# Mutating a minibinder against UPF0122 protein LCABL_18170

The target, from *Lacticaseibacillus casei*: MEIEKNYRMNSLFEFYGPLLTDKQHAYLALYYGDDYSLGEIATEFNVSRQAVYDNIRRTEASLEEYEKKLHLFANYQAQNEAVDTLVSYARTHYPDDKALSTLLERVADQTAK

The starting binder, 63 residues long: MSFSKRFSKKMLKRFKKNLKAYMNQLKKEGGIEEIDLEELAKDFNPERAEELKDLFEEIFKEQ

This is the structural model for those sequences.
Amino acid sequence: MEIEKNYRMNSLFEFYGPLLTDKQHAYLALYYGDDYSLGEIATEFNVSRQAVYDNIRRTEASLEEYEKKLHLFANYQAQNEAVDTLVSYARTHYPDDKALSTLLERVADQTAK
Amino acid sequence: MSFSKRFSKKMLKRFKKNLKAYMNQLKKEGGIEEIDLEELAKDFNPERAEELKDLFEEIFKEQ
Repeated sequence: MEIEKNYRMNSLFEFYGPLLTDKQHAYLALYYGDDYSLGEIATEFNVSRQAVYDNIRRTEASLEEYEKKLHLFANYQAQNEAVDTLVSYARTHYPDDKALSTLLERVADQTAK
Repeated sequence: MSFSKRFSKKMLKRFKKNLKAYMNQLKKEGGIEEIDLEELAKDFNPERAEELKDLFEEIFKEQ
């Protein structure tokens, strides 16, 4: 019984982690943040591997439900894409405008944070 | 710390904006003028509904 790690779940955890219970948050932090196996988490919390698996699976489903309702990750991606497009346009059409380049770097830094 | 403090400033702003949009969508689809924050919180996470309801109330007191 395995749960495949993926970039999407890591991002959803970053956005929606505060909505999770302390137990849900702890399991995901170990699994995605510290690369613990299900067995290692089970040992850490003195529970069965199945119990860890079930909790993480339910938590991942909850994160997807939050995203379907709130779109925090999709909106973040769309904002980053828009900023990247703006930066590319500025570099192509105004390559010698150092003031513009500096302003765009600040916008890109703030957006990525 | 308060539940809202679990979010960064940027994330709290995004969450509040998107939650408002979601609530407006529910009002439009359901034809109702008010959202029951307790029921909304239960829909998000029944195991944490009381804390989520407090979060939603905290967010919208700034209106």

The site was largely helical, with a hydrophobic surface formed by target F15, P18, L19, Y66, L70 and L72, and charges at target D22 and K69. Nothing was measured in a laboratory: all structures and outcomes were computed.

Each candidate was made from the incumbent, the best design so far, and compared with it. Residues belong to the binder unless labelled as the target's.

## N18Q

Mutation N18Q enhanced predicted binding and was carried forward. In helix 2, N18 had packed against target L70 and L72 and hydrogen-bonded to the backbone of the former. Glutamine, one methylene longer, kept these contacts and added a hydrogen bond to target N75. That reach may have outweighed losses elsewhere, including the salt bridge from R48 to target D22.

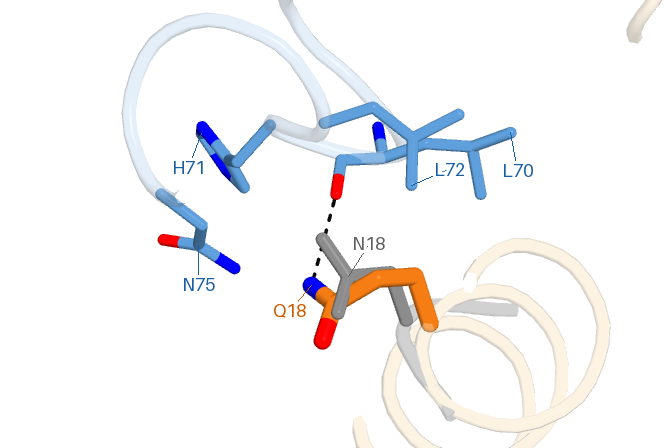
N18Q, with the old side chain in gray, the new in orange, and target L70, H71, L72 and N75 in blue. The close-ups each come from a single predicted structure, whose polar contacts are dashed; the discussion ignores those that don't recur across predictions.

## F3W, Y22D and R48E

With F3W, Y22D and R48E, predicted binding deteriorated sharply versus the incumbent. F3 had grazed target P18, Y22 had rested against target K69, and R48 had hydrogen-bonded to the backbone of target L19. Glutamate cannot donate that bond, but the candidate could not be placed reliably, so the cause remained uncertain.

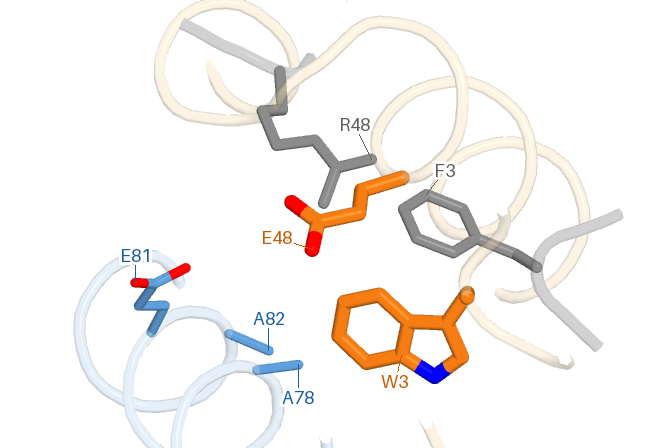
R48E and F3W, with the old binder overlaid on the new pose, beside target A78, E81 and A82.

## F7M

The F7M variant was predicted to bind about equally well, and the incumbent stayed. Both side chains reached from a loop to target P18, suggesting that this contact needed hydrophobic surface more than an aromatic ring.

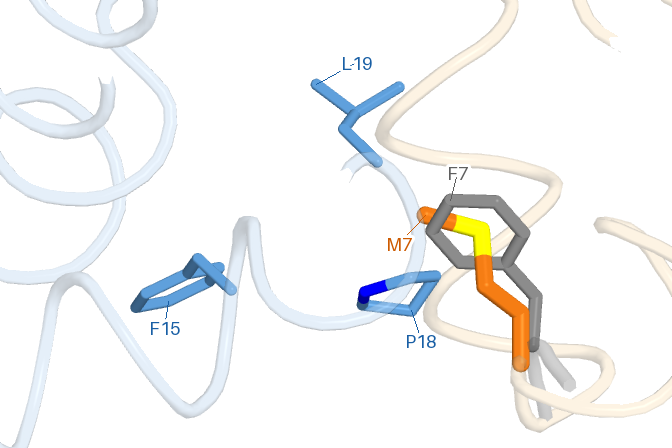
F7M beside target F15, P18 and L19.

## R14F, Y22E and F44W

For the R14F, Y22E and F44W variant, modelled binding deteriorated greatly, and no dependable pose emerged. R14 had made only light contacts, whereas Y22 had met target K69, and F44, in helix 3, had nestled against target Y66, K69 and L70. Tryptophan may have been too bulky there, although it was never tested alone.

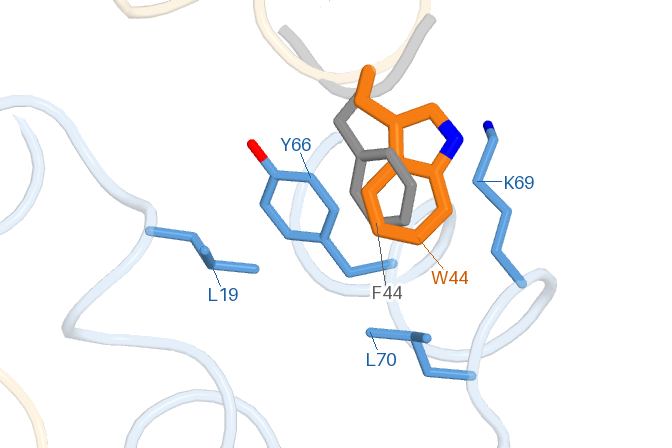
F44W among target L19, Y66, K69 and L70.

## R6T, Y22E and D43Y

Mutations R6T, Y22E and D43Y roughly preserved predicted binding and were not adopted. T6 made less contact than arginine with target P18, E22 only brushed target K69 and L70, and Y43 replaced a salt bridge to target K69 with packing. New contacts from S2 and F3 may have compensated. Y22E alone was therefore unlikely to explain the previous candidate's decline.

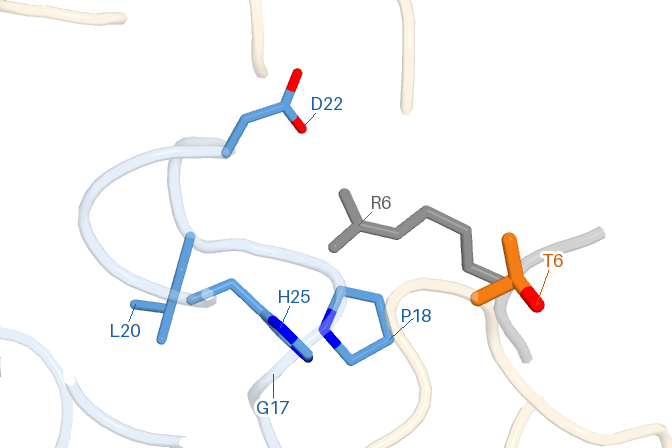
R6T near target P18, L20 and D22.

## F3L, Q18N and L52F

With F3L, Q18N and L52F, predicted binding improved greatly, giving a new incumbent. In helix 4, L52 had scarcely reached target L19, but F52 packed against both target L19 and Y66, plausibly filling space that leucine left empty. F7 also gained contact with target L19. Position 3 remained peripheral, and restoring N18 gave up the hydrogen bond to target N75. This comparison alone could not divide the credit.

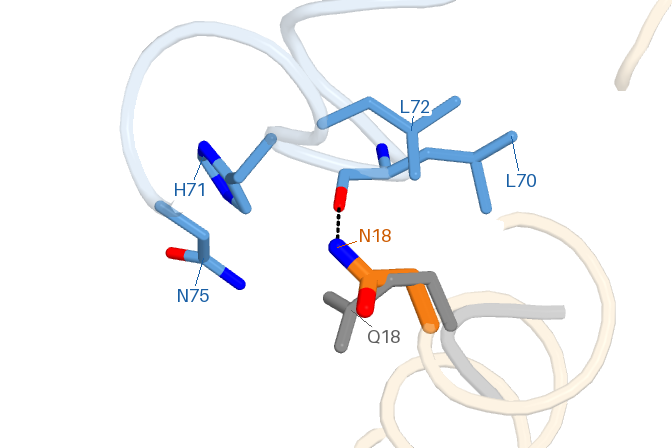
Q18N beside target L70, H71, L72 and N75.

## L3F, R6K and E29S

The L3F, R6K and E29S variant was predicted to bind worse. In helix 1, K6 kept arginine's contact with target P18 and salt bridge to target D22, but lost its hydrogen bond to the backbone of target L20. Charge alone may not replace arginine's several hydrogen-bond donors. Position 3 still touched the target lightly, and position 29 made no lasting contact.

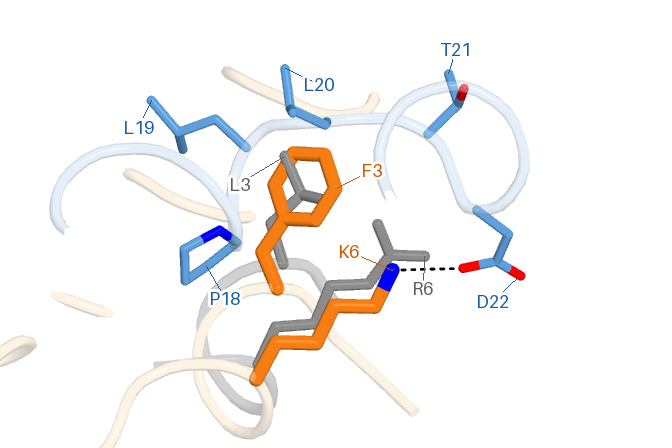
R6K and L3F along target residues P18 to D22.

## L3F, D43S and F52L

For the L3F, D43S and F52L variant, computed binding fell steeply. L52 lost target Y66 and only skimmed target L19, which F7 also released. Closer packing of F3 against target P18 and L19 apparently could not compensate. Serine at 43, like aspartate, merely grazed target K69.

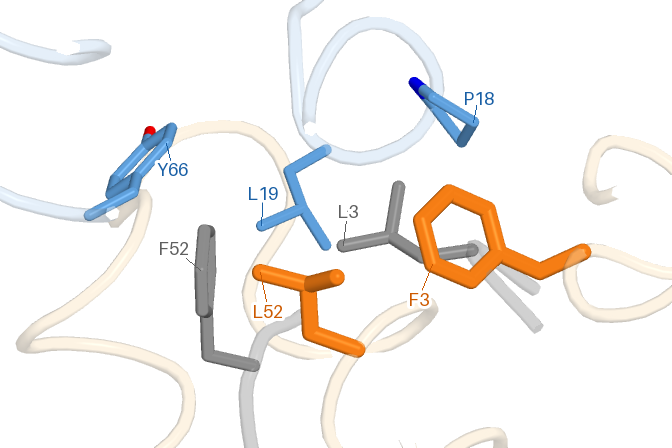
L3F and F52L with target P18, L19 and Y66.

## K10Y, R14W and F15V

Mutations K10Y, R14W and F15V diminished predicted binding. In helix 2, K10 and R14 had both hydrogen-bonded to the backbone of target K113, the chain's last residue. Their aromatic replacements offered only packing, against target K113 and Q79 respectively. The smaller V15 met target L72 instead of bridging target L19 and L70. Either kind of loss could have mattered.

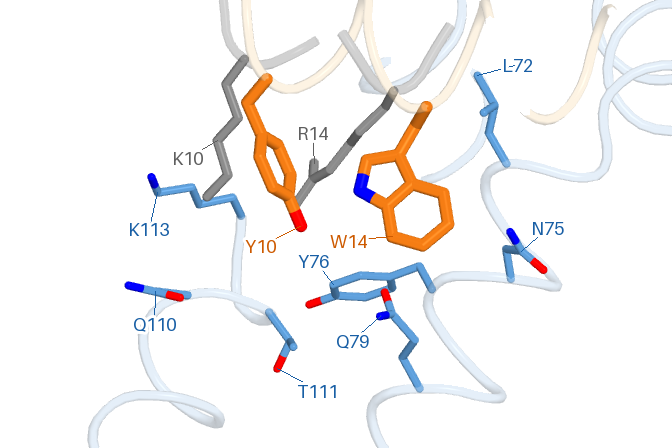
R14W and K10Y near target Y76, Q79 and K113.

## L3V, F7M and F15H

With L3V, F7M and F15H, modelled binding deteriorated versus the incumbent. V3 lost touch with the target, and M7 retained target P18 but not target L19. H15 hydrogen-bonded to the backbone of target F15 and met target Y16, L19 and L72, but left target L70. Burying a polar ring may have cost more than its hydrogen bond repaid.

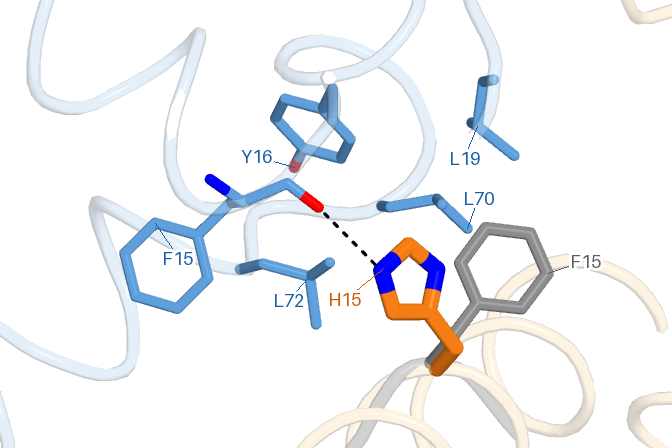
F15H among target F15, Y16, L19, L70 and L72.

## R14Q, N18M and L55I

The R14Q, N18M and L55I variant was expected to bind less well. Q14 lost the hydrogen bond to the backbone of target K113, and M18 lost that to target L70. Elsewhere, R6 lost its salt bridge to target D22. Added packing, by M18 against target H71 and I55 against target L19, seemed a poor exchange for these polar contacts.

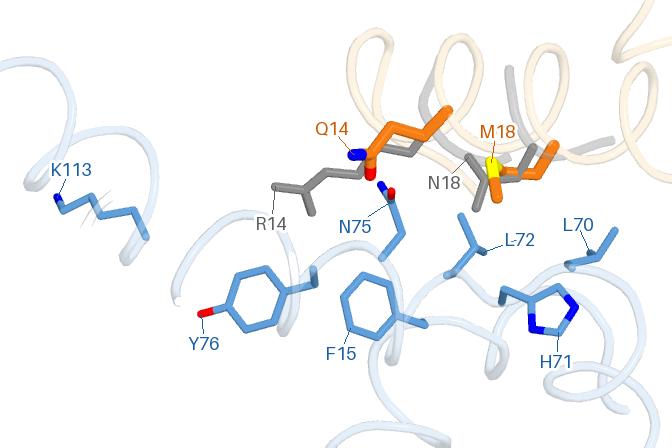
N18M and R14Q with target F15, L70, H71, L72 and K113.

## L3F, F52L and F60L

For the L3F, F52L and F60L variant, predicted binding deteriorated severely. Position 52 again lost target Y66, F7 parted from target L19, and binder L19 parted from target L70, suggesting a general loosening of the hydrophobic interface. F3 made only glancing contacts, and neither residue at 60 engaged the target steadily.

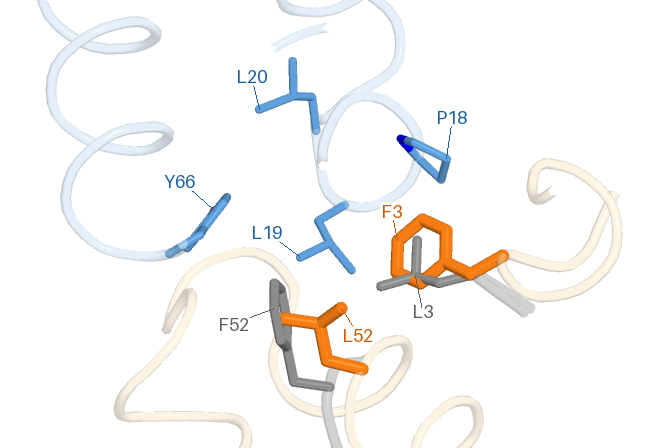
F52L and L3F beside target P18, L19, L20 and Y66.

## F52L

Mutation F52L alone diminished predicted binding. Leucine hardly reached target L19 and missed target Y66, and new hydrogen bonds from F44 and N45 apparently did not make up the difference. This isolated the value of phenylalanine at 52. The decline was smaller than in the two triple mutants containing F52L, implying that their other mutations, perhaps the shared L3F, added harm.

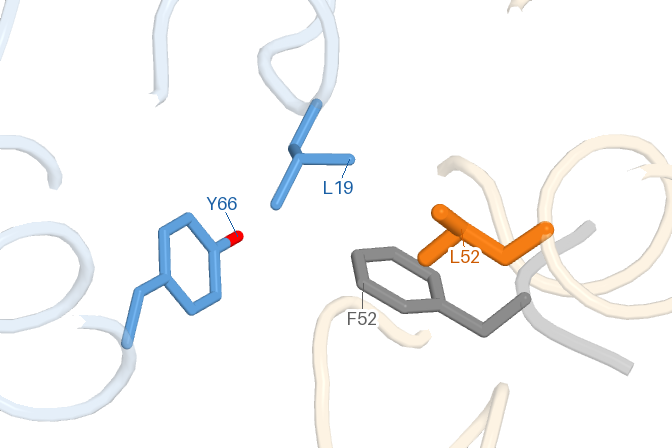
F52L with target L19 and Y66.

## L19K

With L19K, computed binding deteriorated drastically versus the incumbent. Binder L19, in helix 2, had lain against target L70, whereas the lysine variant had no reliable placement. A charge was probably costly in these hydrophobic surroundings, whether to the interface or to the binder's own fold.

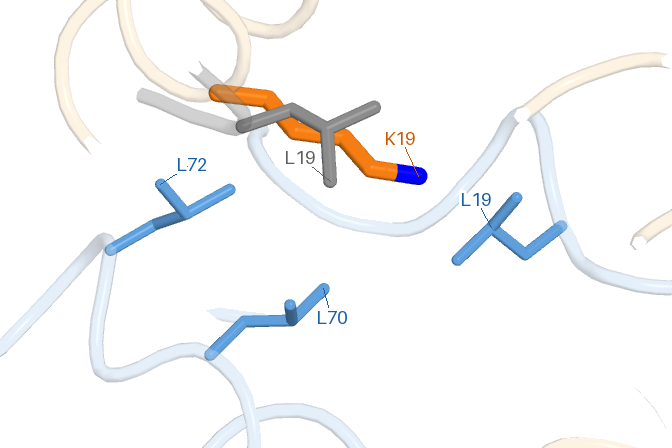
L19K, with the old binder overlaid on the new pose, near target L19, L70 and L72.

## M1S, D43S and P46K

The M1S, D43S and P46K variant was predicted to bind slightly better and became the incumbent. In helix 3, D43 had only brushed target K69, while S43 formed a backbone hydrogen bond with it. Loop positions 1 and 46 made no persistent target contact before or after. The new bond may have helped, but it did not require a serine side chain, and no mutation was isolated.

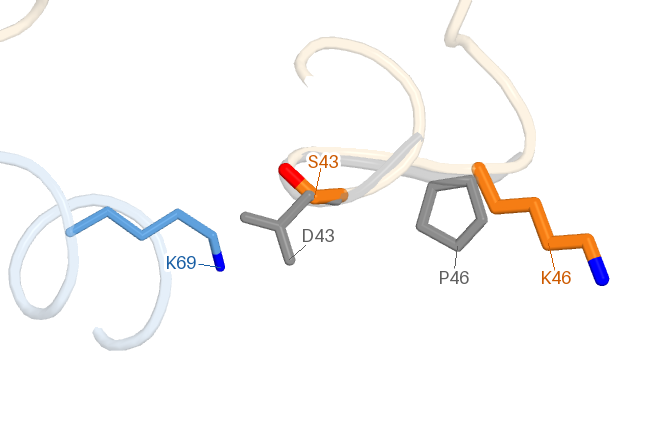
D43S and P46K with target K69.

## The resulting design

The best design overall: SSLSKRFSKKMLKRFKKNLKAYMNQLKKEGGIEEIDLEELAKSFNKERAEEFKDLFEEIFKEQ

It carried M1S, F3L, D43S, P46K and L52F, with N18Q having been reversed. Its interface was modelled confidently, and its predicted binding was far better than that of the starting design.

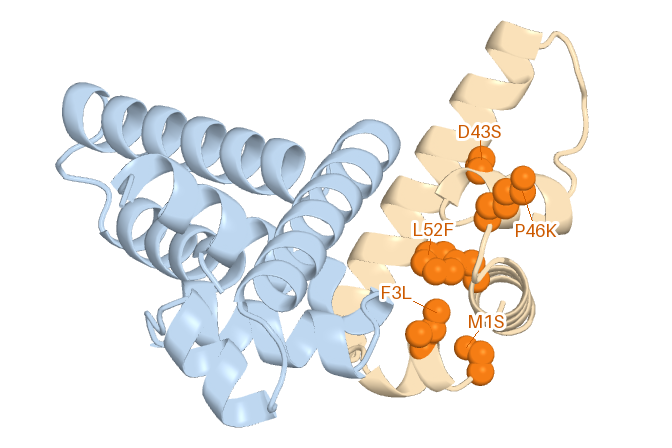
The final complex, with the target in pale blue, the binder in pale orange, and side chains that differ from the start as orange spheres.

## What this target wants from a binder

The predictions favored hydrophobic coverage of target L19, Y66 and L70. Single mutations gave the clearest evidence: phenylalanine surpassed leucine at 52, and leucine far surpassed lysine at 19. F7, M11, F15, Y22 and F44 completed the packing, although methionine at 7 and glutamate at 22 were each tolerated in one candidate.

Around this core, the predictions favored hydrogen-bond donors aimed at the target backbone: R6 to target L20, K10 and R14 to target K113, R48 to target L19, and an amide at 18 to target L70. R6 also paired with target D22.

They disfavored a positive charge at 19 and loss of the ring at 52. With less certainty, because the mutations came in groups, they also argued against a small or polar residue at 15, tryptophan at 44, glutamate at 48, large aromatics at 3, and trading the backbone-directed donors for hydrophobic bulk.